# Side-chain swaps in a minibinder against an AbiEi antitoxin domain protein

The target was an AbiEi antitoxin C-terminal domain-containing protein from Actinomycetes, possibly represented here by a single domain.

Target sequence: MTYRDELREIAMGNHGFVTTRQAVAAGVPSAELPKLAQHAGLESVSYGLYRFTDLPAEENDQAAEAVLRAGHGAYLYGESVLALHGGLADVNPDRVLVAVHRRVRRDLPSFMSIVQGSPDDVITVYDGIPSQDVAGALLASRNRIGDQRLRSAADRARAEGLLTAREFARLRERLTE

The site combined a short strand with a nearby loop between two helices, and the binder was a helical minibinder of 70 residues.

Starting binder sequence: SLRLIKIILRFIIAIKDDPHRQQLAREFLEELEADASPENQERAAKFLEHNRHRLVHKYGPELAEFIREN

Co-folded model of the target and the binder:
């Protein structure tokens, strides 16, 4: 198996993206990425981030890109998590919200926005994307979507298997007070 | 099927891939063991569906072996 084949397998599980960190962890020399990016089929997206251009587009590719561009430890936040799950609370945010625990010093594309994450955020993975959990995302969106839409979104999230009975009960309790 | 749903939930608990996902799988399994209503089965199935791509892509051979053994 060639280095390109190994990187392509990583990218197929990662929305078409591969990072230098992922390549090195898989035993691929970091110098291979710039070499492959000189040929058709691999594109440099930002420093240390590459995309295979011949892989099919998937629904959440833009959210995945936003988190990868923000760097290690970044995660999808608030309304962008709700949008990932079929638009819970009928949200369709104009920008992808990404939380970080540290300053991002580089310029980022206008399709995304950085917020400061709370140490109390519960971080998980949805569709291969590091993300705030759905219960946390509902609470983080409370001031923007209003209590009635938030309760309806919580009910839908429960029905869709995004919340356990225990999580749903805790969420409903917080929404009452 | 209910049997298959429970087997896959146990797999998620066993692989320790993500502590939050592991805890959700544990809680869905407990819910099904207490009340295997069609509604609860559907919620658990939807939880598994949200995780299907990761399970198949990252853990496909391990999952297949786990299903055979159980």

On the target, the strand ran from Ile123 to Tyr126 and the loop from Gly161 to Thr164, with Arg158 and Glu160 in the helix before the loop and Arg166 and Glu167 in the helix after it. Each mutant was made from, and compared with, the best design so far, called the baseline. All structures, and all verdicts on whether a swap helped, harmed or maintained binding, came from computation rather than experiment.

## Helix 2 and its polar contacts

The first mutant combined His20Gln and Glu27Thr in the binder's second helix. His20 had rested against target Val122, Thr124 and Asp133, while Glu27 had hydrogen-bonded to Thr164 and touched Arg166. Predicted binding was far weaker, and neither swap was kept. The mutant could not be placed reliably on the target, and the loss could not be assigned to either swap alone.

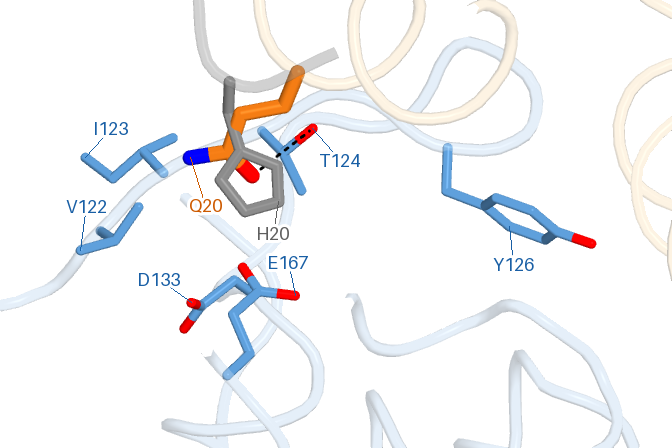
His20Gln is shown near target Val122, Thr124 and Asp133, with the old side chain gray, the new one orange and target residues blue. Dashes in these pictures mark polar contacts in a single prediction; the discussion ignores those that don't recur across predictions.

## Helix 3 beside target Glu160 and Gly161

Lys46Tyr replaced a binder lysine that lay against target Glu160 and formed a salt bridge with it. This mutant ranked far lower and was set aside. No dependable bound arrangement emerged, but a neutral tyrosine cannot form a salt bridge, so loss of the charge pair was a likely cause.

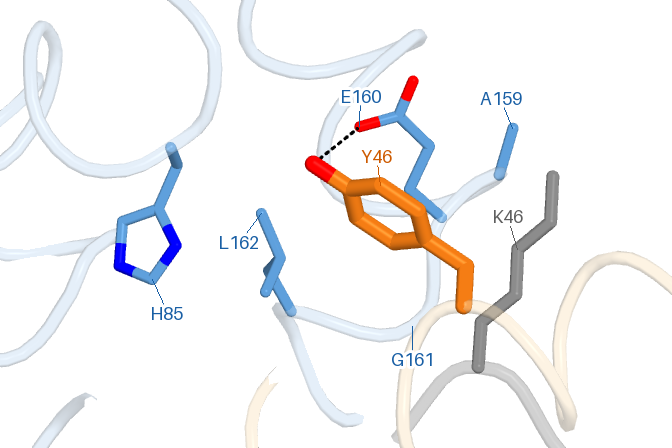
Lys46Tyr is shown with target His85, Ala159, Glu160, Gly161 and Leu162.

Next door, Phe47Ile exchanged a binder ring that sat against target Gly161 for a branched aliphatic side chain. The swap was expected to reduce affinity and was dropped. Ile47 still touched Gly161, and contacts appeared elsewhere, including one between binder Phe28 and target Leu163. The contacts therefore did not explain the loss, although isoleucine's shape may have suited the exposed glycine backbone less well.

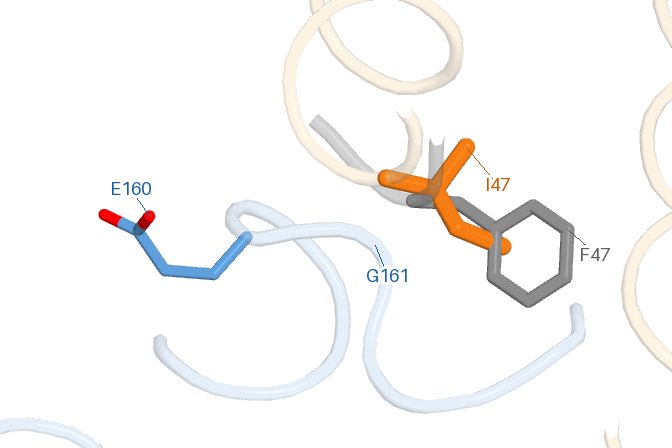
Phe47Ile is shown with target Glu160 and Gly161.

Lys46Asp put a short acid in place of the binder lysine paired with target Glu160. The result was expected to be a much weaker binder, so the starting design remained the baseline. Its position on the target was uncertain. Probably an attraction had become a repulsion between carboxylates.

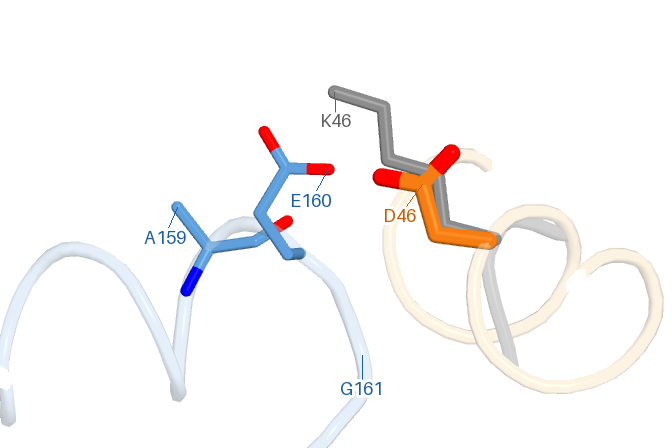
Lys46Asp, laid onto the baseline's pose, is shown with target Ala159, Glu160 and Gly161.

## The target strand and the flanks of the loop

Arg21Tyr, in binder helix 2, replaced an arginine that hydrogen-bonded to the backbone of target Val125. Predicted binding was far stronger, and this mutant became the baseline. Tyr21 made no persistent contact with the target, but binder Glu31 now lay against target Ala165 and hydrogen-bonded to its backbone. The benefit may have been indirect, through the seating of the helix, since the tyrosine's own contacts did not account for it.

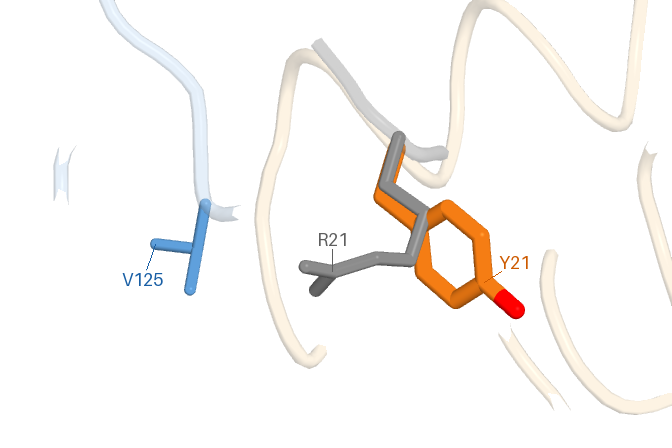
Arg21Tyr is shown beside target Val125.

Glu27Asp shortened a binder acid that, in this baseline, hydrogen-bonded to target Thr164 and formed a salt bridge with Arg166. The mutant ranked about the same, and glutamate stayed. Aspartate lay less closely against Arg166 but preserved both polar interactions, suggesting that the carboxylate mattered more than the length of the side chain.

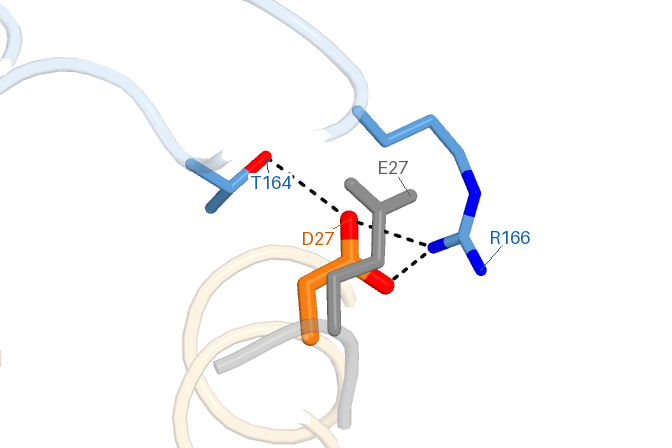
Glu27Asp is shown with target Thr164 and Arg166.

Lys46Phe placed a hydrophobic ring where the binder lysine had paired with target Glu160. It was expected to reduce affinity sharply and was not kept. The ring still touched Glu160, but without a salt bridge. Binder Glu31 also lost its hold on target Ala165, and binder Phe47 left Gly161. Together with the tyrosine and aspartate mutants, this implied that position 46 needed a positive charge, for which simple contact was no substitute.

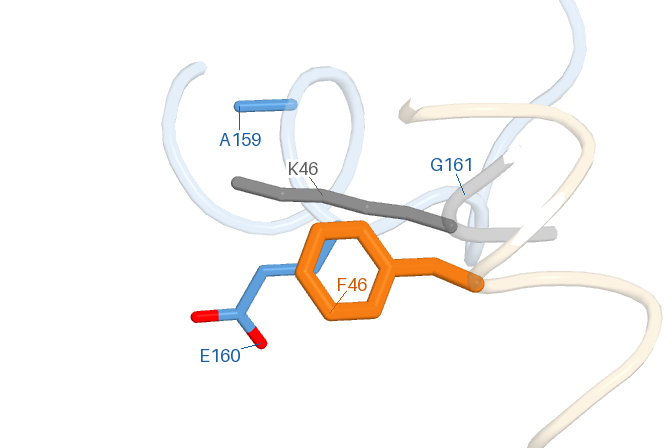
Lys46Phe is shown with target Ala159, Glu160 and Gly161.

## Helix 2 across target Thr164, Arg166 and Glu167

Leu24Gln introduced an amide where a binder leucine had leaned against target Thr164 and Glu167. The swap was expected to enhance affinity, and it joined Arg21Tyr in the baseline. Gln24 kept those contacts and added hydrogen bonds to Glu167 and the backbone of Leu162. Meanwhile, binder His20 traded a hydrogen bond with target Thr124 for one with Glu167. Glutamine probably suited this polar patch because it filled similar space while bonding to groups that leucine could only cover.

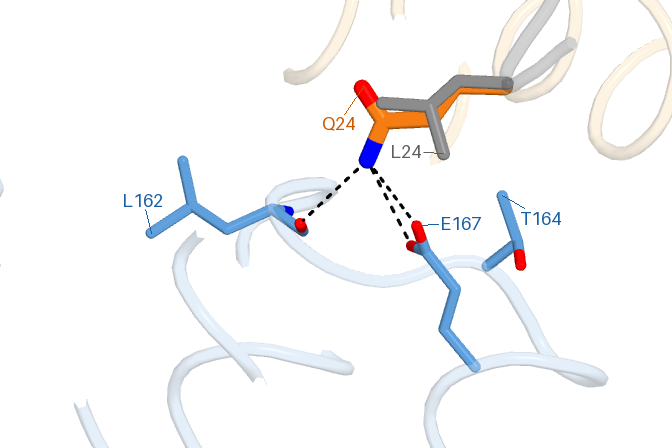
Leu24Gln is shown with target Leu162, Thr164 and Glu167.

Glu27Leu and Glu31Asp were made together. Binder Glu27 had engaged target Thr164 and Arg166, while Glu31 had formed a salt bridge with target Arg158 and a hydrogen bond to the Ala165 backbone. The double mutant ranked far lower and was discarded. It gave no trustworthy model of the complex. Removing one carboxylate and shortening the reach of the other could each have contributed, and their effects could not be separated.

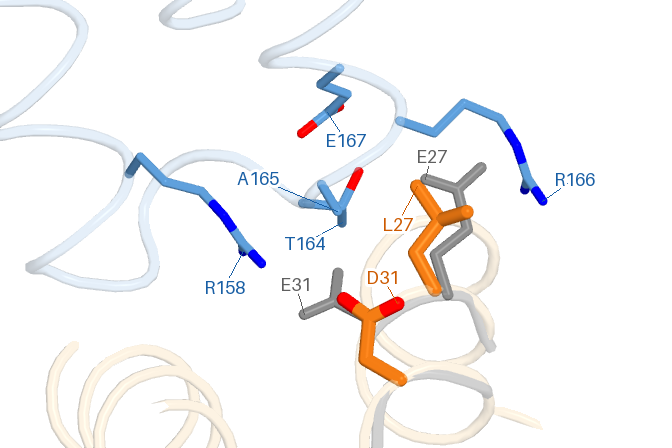
Glu27Leu and Glu31Asp, laid onto the baseline's pose, are shown with target Arg158, Thr164, Ala165 and Arg166.

Glu27Arg reversed the charge of the binder residue that bonded to target Thr164 and Arg166. Predicted binding was much weaker, and the baseline stood. Although no reliable placement was found, a plausible reason was that the salt bridge had given way to repulsion between arginines.

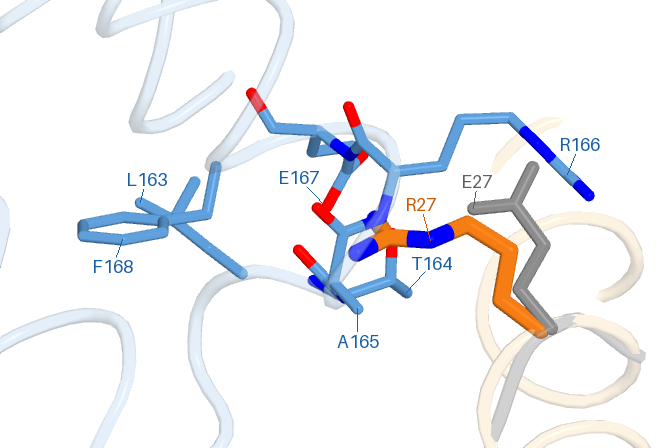
Glu27Arg, laid onto the baseline's pose, is shown with target residues Leu163 to Phe168.

Glu27Asp was then tested in the baseline containing Gln24, where the glutamate still bonded to target Thr164 and Arg166. Expected affinity was essentially unchanged, and the swap was not adopted. Aspartate touched both residues and retained the hydrogen bond and salt bridge, supporting the view that either acid could serve here.

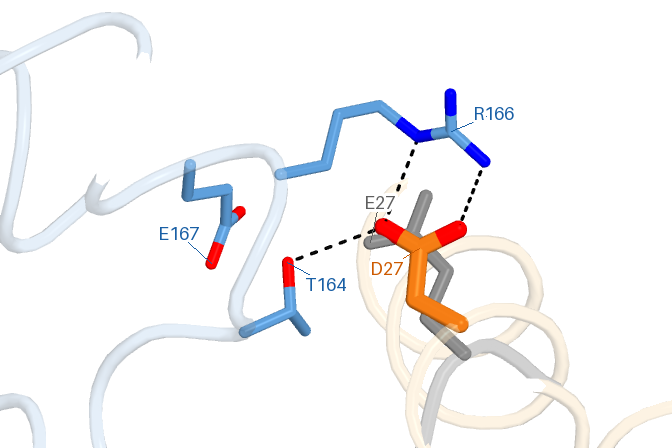
Glu27Asp is shown with target Thr164, Arg166 and Glu167.

Another mutant paired Glu27Trp with Phe28Gln. It altered both the binder acid facing target Thr164 and Arg166 and the adjacent ring, which covered target Gly161 and Thr164. It was expected to be a far weaker binder and was dropped. Trp27 touched Thr164, Arg166 and Glu167 but lacked the acid's polar bonds, and Gln28 reached only Thr164. Binder His20 also lost its hydrogen bond to Glu167, and binder Glu31 parted from Ala165. The result fitted a need for an acid at position 27, though losing the ring at 28 may also have mattered.

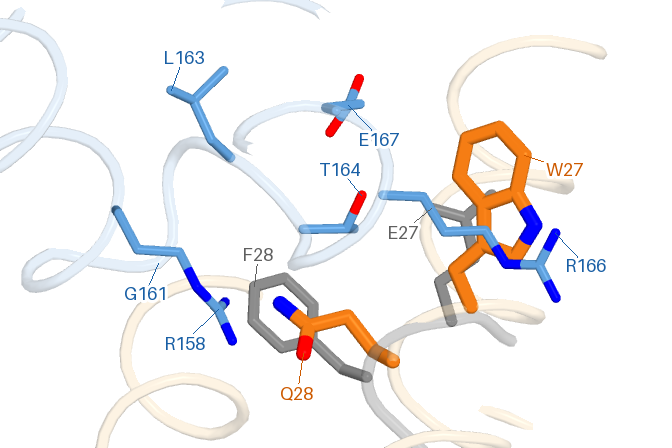
Glu27Trp and Phe28Gln are shown with target Gly161, Thr164, Arg166 and Glu167.

## Contacts at target Gly161 and along the strand

Phe47Leu replaced the binder ring against target Gly161 with leucine. The ranking hardly moved, and phenylalanine was retained. Leu47 only grazed Glu160 and Gly161. Elsewhere, binder Asp18 gained contacts with target Thr124 and the Val125 backbone, and binder Phe28 reached Leu163, while binder Glu31 sat less closely against Ala165. An aromatic ring thus seemed dispensable at position 47. Isoleucine may have fared worse than leucine because it branches nearer the backbone, which helices accommodate less readily.

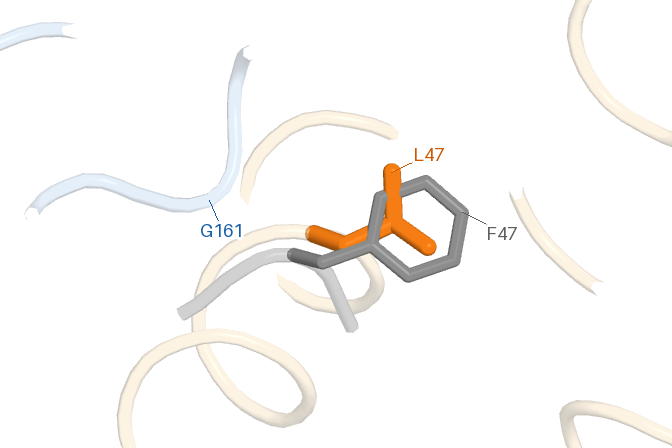
Phe47Leu is shown beside target Gly161.

Ala14Lys and Asp18Ile came as a pair. Ala14, in binder helix 1, had no lasting contact with the target, whereas Asp18, in the following loop, hydrogen-bonded to target Thr124. The mutant ranked higher, and both swaps entered the baseline. Lys14 likewise found no regular partner on the target, but Ile18 settled against Thr124 and Val125. Binder Tyr21 now touched Val125, Gln24 hydrogen-bonded to Thr124 and Phe28 reached Leu163, although binder Arg54 lost a hydrogen bond to the Val125 backbone. Better nonpolar coverage of the strand was a plausible explanation, but neither swap was tested alone.

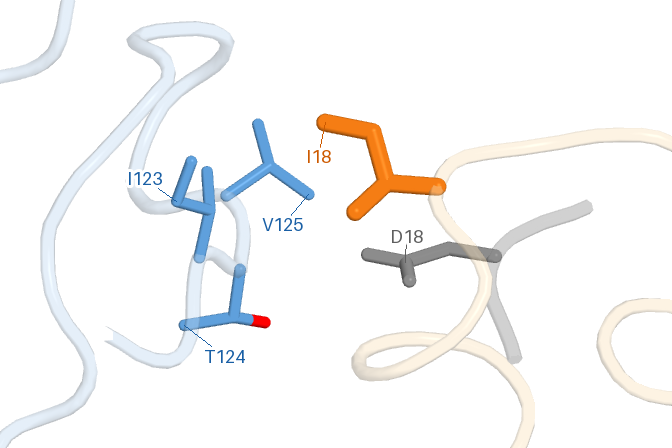
Asp18Ile is shown with target Ile123, Thr124 and Val125.

Arg54His, in binder helix 3, replaced an arginine lying against target Val125 and Gly128. Predicted binding stayed about level, and arginine was kept. Histidine touched only Gly128, suggesting that neither the arginine's charge nor its reach to Val125 contributed much.

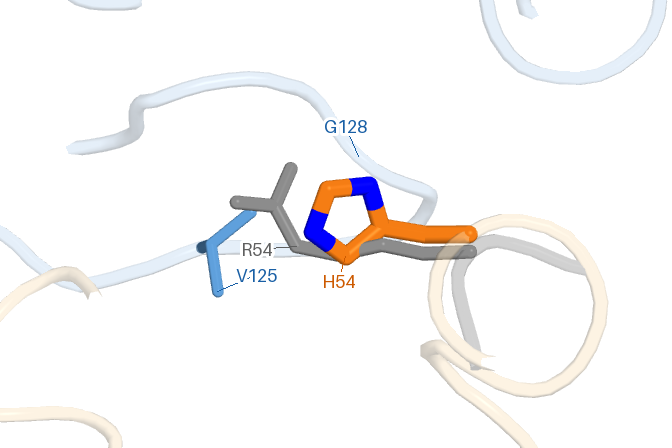
Arg54His is shown with target Val125 and Gly128.

## The interface as a whole

The best design carried Ala14Lys, Asp18Ile, Arg21Tyr and Leu24Gln. It was expected to be a far stronger binder than the starting design, and its interface was modelled with confidence.

Final binder sequence: SLRLIKIILRFIIKIKDIPHYQQQAREFLEELEADASPENQERAAKFLEHNRHRLVHKYGPELAEFIREN

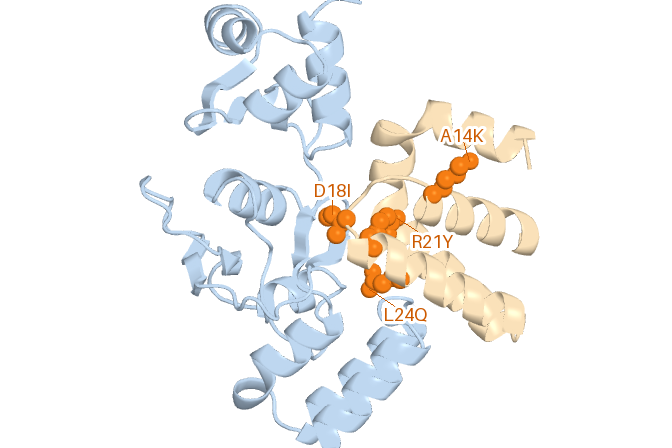
The final complex is shown with the target pale blue, the binder pale orange and the side chains that differ from the start as orange spheres.

The predictions favored a binder that matched the charges on either side of the target loop, with lysine at position 46 opposite target Glu160 and either acid at 27 opposite target Thr164 and Arg166. Binder Glu31 paired with target Arg158 and binder Phe28 covered the loop, although neither was varied alone. At position 47, beside target Gly161, phenylalanine and leucine served about equally.

At binder position 24, a hydrogen-bonding glutamine was preferred to leucine. Along the target strand, the predictions favored tyrosine over arginine at 21, and isoleucine at 18 when accompanied by lysine at 14, while position 54 accepted arginine or histidine. They argued against aromatic or acidic residues at 46, isoleucine at 47 and arginine at 27, and every mutant that gave up the acid at 27 ranked far lower.